Nanobody substitutions against a mycobacterial peptide methionine sulfoxide reductase

The surface this nanobody covers is a stretch of beta strands and adjoining loops on a peptide methionine sulfoxide reductase from Mycobacteriaceae. Small and aromatic side chains form a nonpolar patch under CDR3, while a more polar region faces CDR1 and CDR2.

Target sequence: MVERVPEGWTRAIYNGRTYGLARTTRAGGRSIAIFAEELGGTDLISANVYRTVAADHLRACEMPTAKVLAFLRAWTPA

Starting nanobody: QVQLVESGGGLAKPGGSLRLSCVATGTSLRNSFLGWYRQAPGKDRELVAEIGAGGERYYADSVKGRFTISRDDAKNAVYLQMSDLKSEDTAVYYCNIFQFRRGGEPFGAADYWGQGTRVTVSS

This is the structural model for those sequences.
């Protein structure tokens, strides 16, 4: 899921629009912050992933979890 | 200048309760991940709890059901209610604010830490 997102900032394409996409790994790998912002537009993706031994736990920020998952599955490098 | 001031630490008995507070100045908590970390002697700093801008909460397994994180954006504060305290909870507790800096190419991030408040749980 988040494994495709490189650490740091990258340019991404999603639904024909360009985003800045950032990943910051925290807490020794147990917390992964994800933020994307549409370049020249207003769309946002914001979430944190908490990584445990058993599973990853996604927490979307002020948006449906499905929106974040759709972005994470479909974005491609620009 | 960003400052985080923790309070509410101290000595507690097993089974007791403490409430930690962290008040921020110099930045808004809007769009921030707010967290409590702890560091026991001889151990790495570990995430205890985090609350996102939308109010979604995460807890480490070791504190689930015992600790509650909350935020009050009007007071620019984050709280940790600790109940059913155990000796294993003895640590210095740190408030943390993590923010992405929006609007740039690339956009960056900021990570702010308090100086810590000590919690000691002993009989």
């Amino acid at each position: 899921m988040v494994e495709r997102v490189p650490e740091g900032w990258t340019r991404a394409i999603y639904n024909g629009r360009t985003y800045g996409l950032a990943r910051t790994t925290r807490a020794g790998g147990r917390s992964i912050a994800i933020f994307a912002e549409e370049l020249g537009g207003t769309d946002l993706i914001s979430a944190n992933v908490y990584r445990t031994v058993a599973a990853d736990h996604l927490r979307a920020c002020e948006m449906p979890t499905a929106k974040v998952l759709a972005f994470l599955r479909a974005w491609t490098p620009a | 200048q960003v400052q985080l001031v923790e309070s509410g630490g101290g000595l507690a008995k097993p089974g007791g309760s403490l409430r930690l507070s962290c008040v921020a100045t110099g930045t808004s908590l809007r769009n921030s991940f707010l967290g409590w970390y702890r560091q026991a002697p001889g151990k790495d700093r570990e995430l205890v709890a985090e609350i996102g801008a939308g109010g979604e909460r995460y807890y480490a397994d070791s504190v689930k059901g015992r600790f509650t994180i909350s935020r009050d954006d009007a007071k620019n504060a984050v709280y940790l209610q600790m109940s059913d305290l155990k000796s294993e909870d003895t640590a210095v507790y740190y408030c943390n604010i993590f923010q992405f800096r929006r609007g740039g190419e690339p956009f960056g991030a900021a990570d702010y830490w308090g100086q810590g408040t000590r919690v000691t749980v002993s009989s």

Numbering is sequential along each chain, without antibody conventions. Structures and outcomes alike are computed, with every effect resting on a score for the predicted interface rather than a measurement. Each mutant is compared with the parent, the best design up to that point.

1. The mutant combines F100Y, P106R and F107I in CDR3. In the parent, Phe100 lies against target Ala22, Ala33, Ile34 and Phe35, Pro106 rests on target Trp9, and Phe107 covers target Trp9, Gly20, Ala22 and Phe35. The combination is predicted to weaken binding and is dropped. Its placement is too uncertain to read contacts from. A hydroxyl at position 100 might suit the nonpolar patch poorly, but no substitution is isolated here.

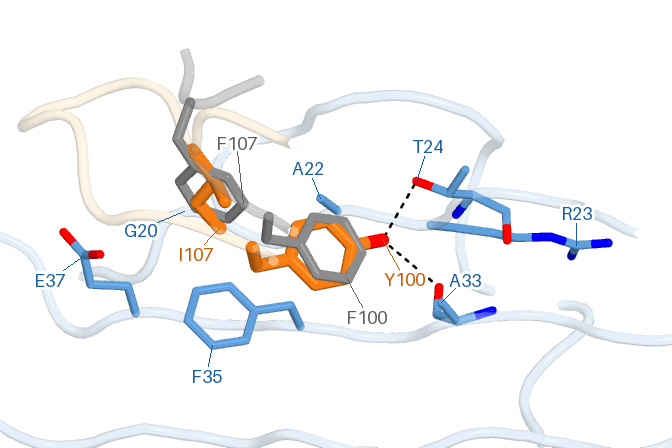
F107I and F100Y near target Gly20, Ala22, Ala33 and Phe35, with old side chains gray, new ones orange and target residues blue. Each close-up shows one of several predicted models, with close polar atoms joined by dashes; the discussion ignores those that don't recur across predictions.

2. Next come F33Y, R102K and G103L. Binder Phe33 contacts target Ala33, Ala47, Asn48 and Cys61. Arg102 lies along target Phe35 and Leu44 and forms a salt bridge with target Glu37, to which the Gly103 backbone also hydrogen-bonds. This mutant is predicted to bind far worse, with no dependable pose. Lysine keeps the charge but loses arginine's flat guanidinium group, and leucine restricts the backbone; either could matter, as could the added hydroxyl.

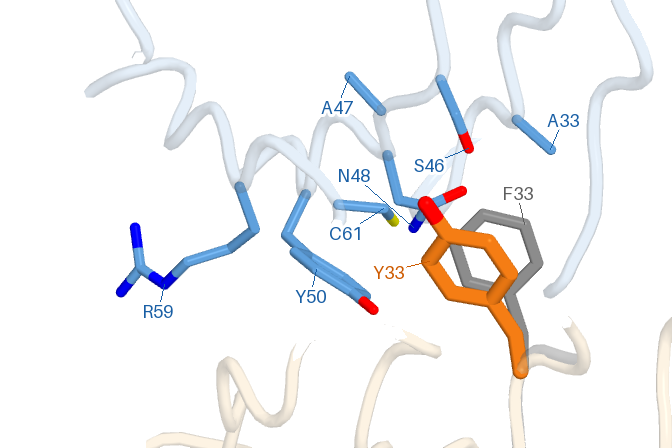
F33Y laid onto the parent's pose, near target Ala33, Ala47, Asn48 and Cys61.

3. E50D and A53R in CDR2 accompany F107G. Binder Glu50 forms a salt bridge with target Arg26 and hydrogen bonds with target Asn48 and Tyr50. Ala53 only grazes target Cys61 and Glu62, while Phe107 covers the nonpolar patch. By the score the mutant is greatly inferior, and its docking is unresolved. Aspartate may fall short of its partners and glycine offers no side chain to bury, though these effects cannot be separated from that of the arginine.

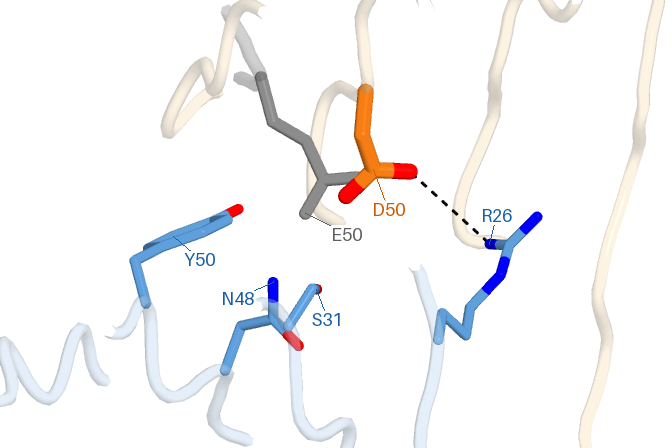
E50D beside target Arg26, Ser31, Asn48 and Tyr50.

4. F33N is combined with P106R and F107I, replacing the ring beside target Asn48 and Cys61 and both binder residues at the loop's contact with target Trp9. The set is predicted to strengthen binding greatly, and all three substitutions pass into the new parent. Asn33 hydrogen-bonds to target Asn48, Arg106 lies on target Trp9, and Ile107 contacts target Trp9, Ala22, Phe35 and Glu37. Binder Glu50 loses its bond to target Asn48, Gly103 its bond to target Glu37, and Glu105 its packing against target Trp9. Asparagine plausibly suits its polar neighbor better than phenylalanine does. Mutant 1 shares the CDR3 pair but also carries F100Y, so the comparison cannot credit F33N alone.

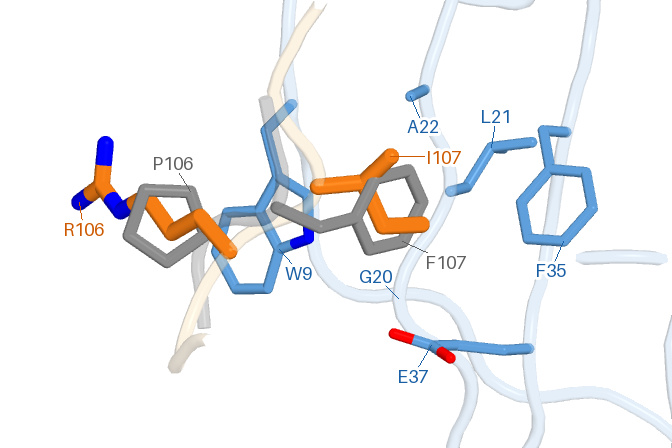
F107I and P106R with target Trp9, Gly20, Ala22, Phe35 and Glu37.

5. G54S adds a small side chain in CDR2, where glycine just brushes target Cys61 and Glu62. Predicted binding is much weaker, and the nanobody has no reliable placement. So faint a contact does not explain this; the loop may need a backbone conformation or close approach that glycine allows.

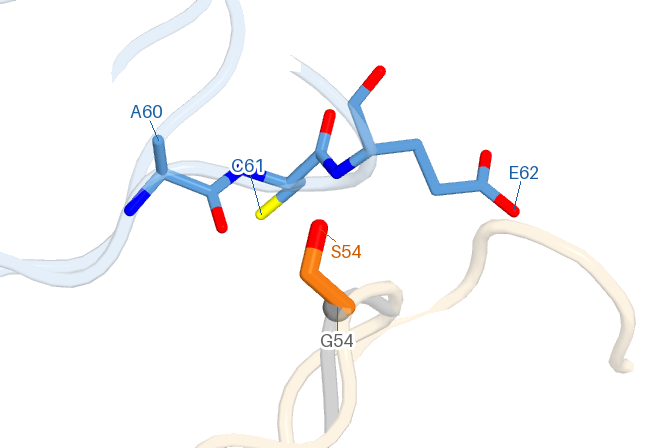
G54S laid onto the parent's pose, near target Ala60, Cys61 and Glu62.

6. F98W enlarges the CDR3 ring that sits on target Thr24, Arg26 and Ala33. The substitution is predicted to weaken binding sharply and leaves the pose in doubt. Both residues are aromatic, so the indole is probably too large or the wrong shape for this space.

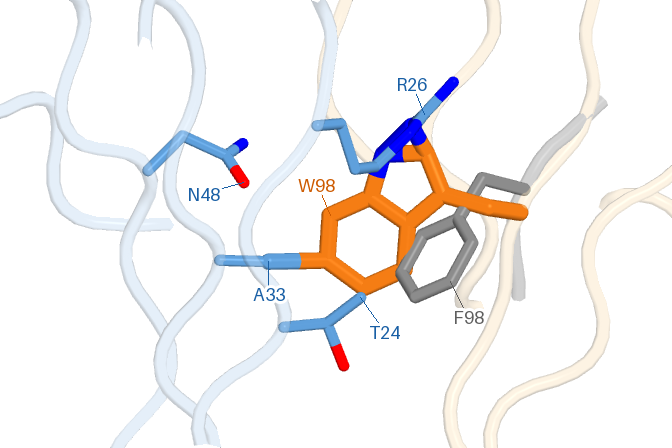
F98W among target Thr24, Arg26, Ala33 and Asn48.

7. The substitutions are E56N, N96Y and R106F. Binder Glu56 lies against target Arg59, Asn96 hydrogen-bonds to target Arg26, and Arg106 rests on target Trp9. The mutant is far inferior by the score, without trustworthy contacts. Removing an acid near one target arginine and adding bulk beside another are both possible causes, and R106F cannot be judged separately.

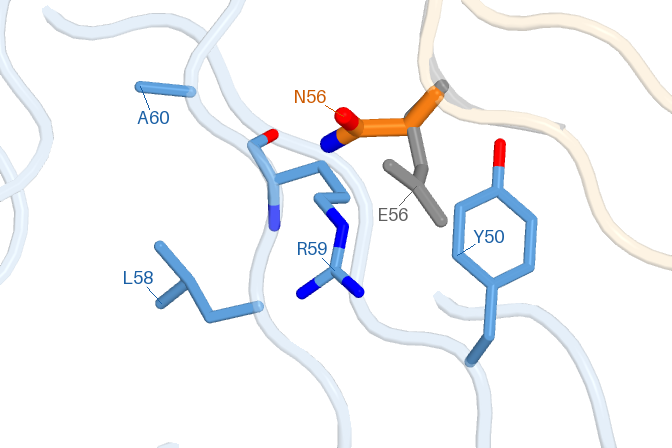
E56N laid onto the parent's pose, near target Tyr50, Leu58, Arg59 and Ala60.

8. E50R reverses the charge of the binder residue that pairs with target Arg26 and hydrogen-bonds to target Tyr50. It is predicted to bind much worse, and no convincing complex emerges. Repulsion probably replaces the salt bridge. Taken with mutant 3, this suggests that both the charge and the reach of glutamate matter.

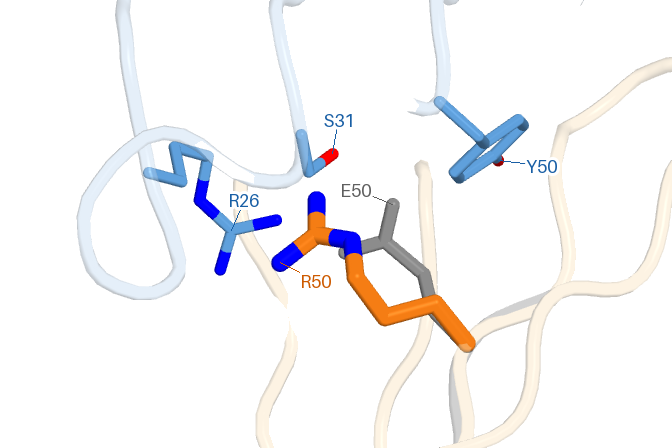
E50R laid onto the parent's pose, near target Arg26, Ser31 and Tyr50.

9. E56F, N96Q and I107T alter the binder's contacts with target Arg59, Arg26 and the nonpolar patch, respectively. Together they are predicted to weaken binding greatly, and the pose is uncertain. Phenylalanine removes a charge, glutamine lengthens a hydrogen-bonding side chain, and threonine brings a hydroxyl to the patch. Any of these could contribute.

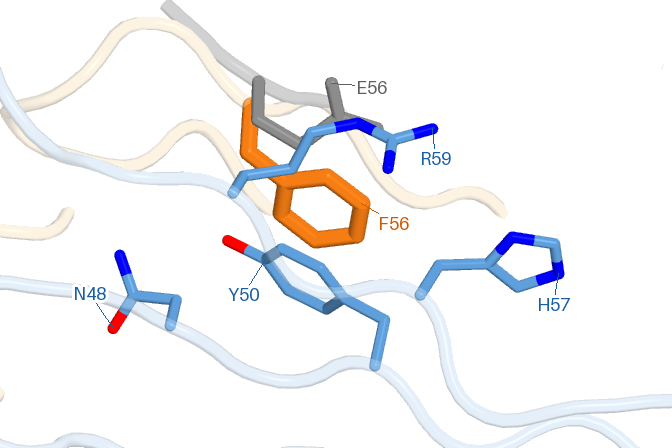
E56F laid onto the parent's pose, near target Asn48, Tyr50, His57 and Arg59.

10. Y58E puts an acid in place of the CDR2 ring that lies against target Tyr50. The score rates it far inferior, and the nanobody cannot be placed with confidence. Loss of the contact between the rings is a likely reason.

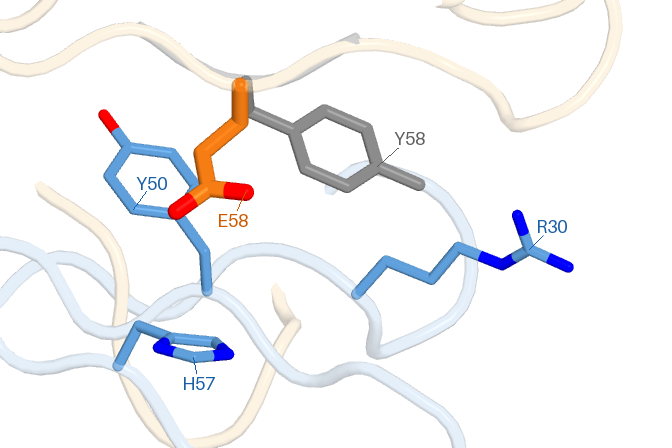
Y58E laid onto the parent's pose, near target Arg30, Tyr50 and His57.

11. Y58R replaces the same partner of target Tyr50 with a basic residue. This too is predicted to bind far worse, again without a settled pose. Since both charges fare badly, the position probably depends on tyrosine's neutral aromatic surface.

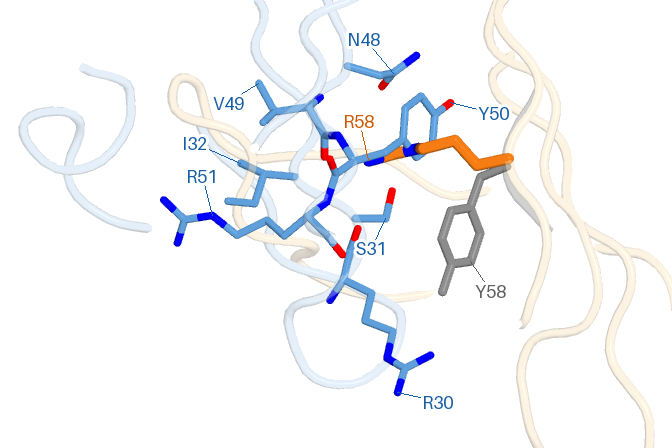
Y58R laid onto the parent's pose, near target Arg30, Ser31, Asn48 and Tyr50.

12. This mutant carries E56Q, E105M and I107K. Binder Glu56 contacts target Arg59, Glu105 only skims target Trp9 and Arg11, and Ile107 sits on the nonpolar patch. A large weakening of binding is predicted, with no reliable geometry. Burying a lysine could be costly, but the simultaneous removal of both acids prevents a firm assignment.

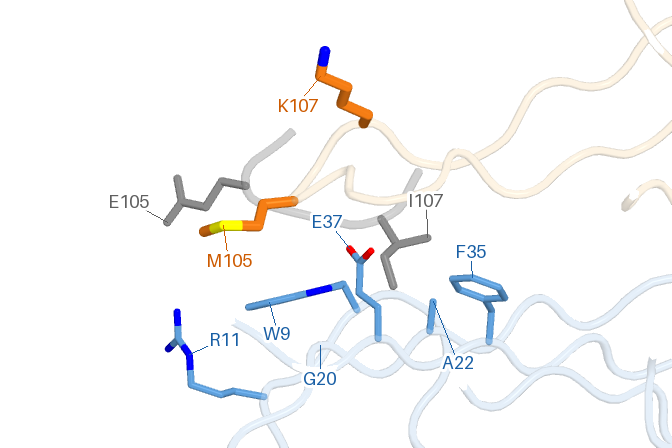
I107K and E105M laid onto the parent's pose, near target Trp9, Arg11, Ala22, Phe35 and Glu37.

13. I107P changes only the binder residue spanning target Trp9, Ala22, Phe35 and Glu37. It is predicted to bind far worse. Proline retains just the Trp9 contact, and a salt bridge gained between binder Glu105 and target Arg11 does not compensate. Position 107 appears to need a hydrophobic side chain that reaches across the patch, consistent with the glycine, threonine and lysine mutants.

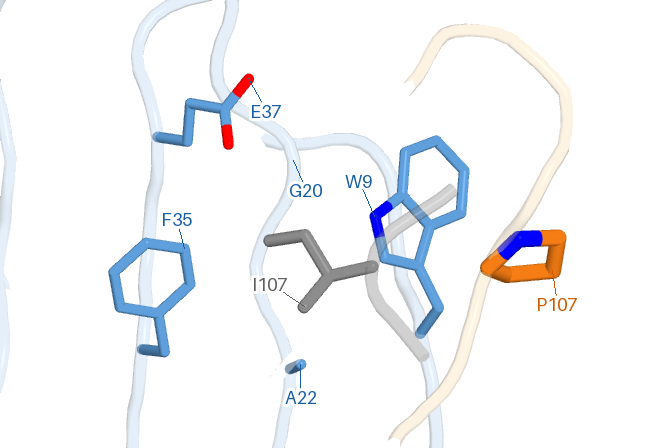
I107P with target Trp9, Gly20, Ala22, Phe35 and Glu37.

14. E56L, R102G and R106K replace the binder residues facing target Arg59, the Phe35 and Glu37 pair, and Trp9, respectively. The result is much inferior by the score. Leu56 and Lys106 keep their predecessors' partners, but Gly102 loses the salt bridge and hardly reaches target Phe35. Binder Gly103 regains its backbone bond to target Glu37, and Ile107 adds target Gly20 and Leu21. The missing arginine at 102 is the most visible loss, although charge at 56 may also count.

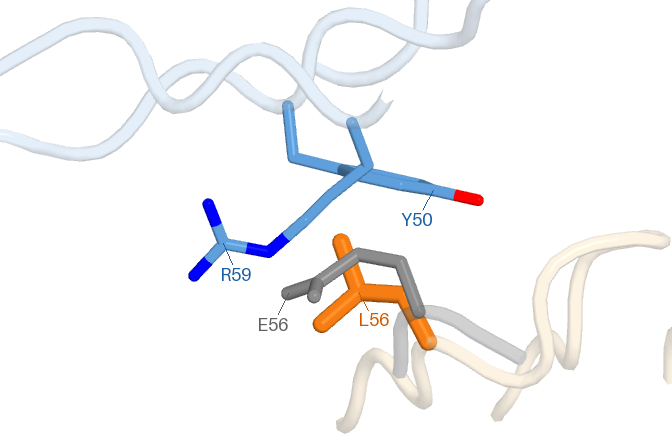
E56L beside target Tyr50 and Arg59.

15. A53P changes the CDR2 alanine that sits at the edge of contact with target Cys61 and Glu62. The substitution is predicted to strengthen binding and is carried into the parent. Pro53 now rests against target Cys61. Its ring adds nonpolar surface and may also stiffen the loop in a suitable shape.

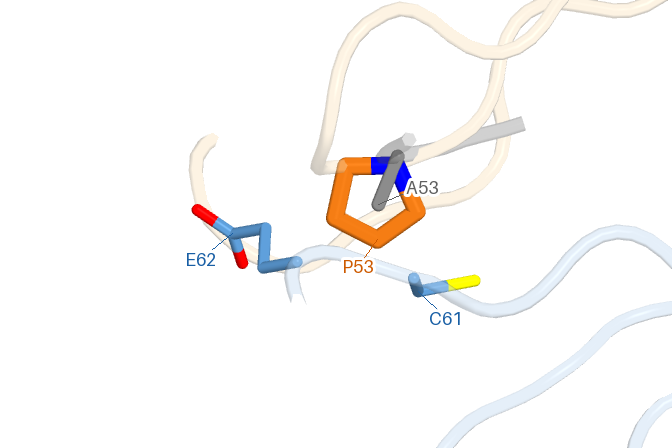
A53P beside target Cys61 and Glu62.

16. L29I swaps isomers at a CDR1 position with no persistent target contact. The mutant is predicted to bind worse, so the parent stays. Ile29 also stays off the target, while binder Glu105 gains a salt bridge with target Arg11. The contacts do not explain the loss; altered packing within the nanobody is one possibility.

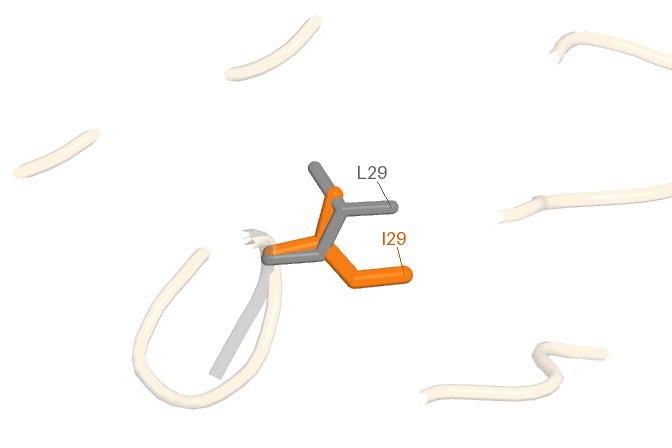
L29I, with no target residue close enough to be drawn.

The best design is mutant 15, carrying F33N, A53P, P106R and F107I. It has a confidently modelled interface and is predicted to bind far better than the starting nanobody.

Final sequence: QVQLVESGGGLAKPGGSLRLSCVATGTSLRNSNLGWYRQAPGKDRELVAEIGPGGERYYADSVKGRFTISRDDAKNAVYLQMSDLKSEDTAVYYCNIFQFRRGGERIGAADYWGQGTRVTVSS

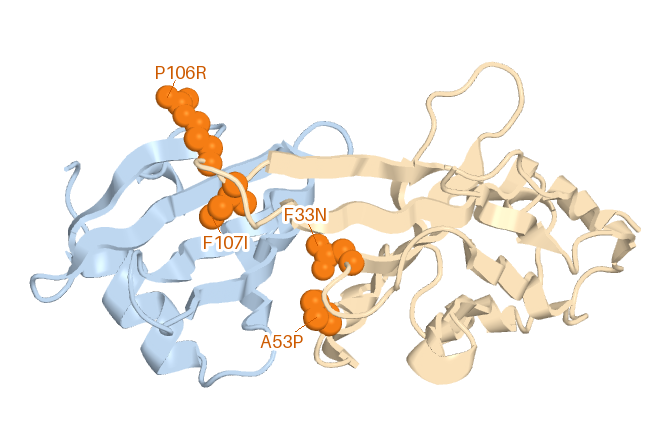
The final complex, with the target pale blue, the binder pale orange and side chains that differ from the start as orange spheres.

On the target's nonpolar patch, the predictions favor hydrophobic side chains of fitting size: binder Phe98 over Thr24, Arg26 and Ala33, Phe100 over Ala22, Ala33, Ile34 and Phe35, and Ile107 reaching from Trp9 to Phe35. Around target Arg26 they favor the binder acids Glu50 and Asp111, with Asn96 as a hydrogen-bond partner. Target Tyr50 takes the ring of binder Tyr58, and target Cys61 the compact Pro53, with Gly54 kept beside it.

The favored design also pairs binder Asn33 with target Asn48, Arg102 with target Glu37, and Arg106 with target Trp9. Binder Glu56 runs along target Arg59 to Cys61 and bonds to the Glu62 backbone. These positions were varied only in combinations, so their individual importance is less certain. The predictions argue most directly against a positive charge at binder position 50, either charge at 58, tryptophan at 98, proline at 107, and even the conservative substitutions G54S and L29I.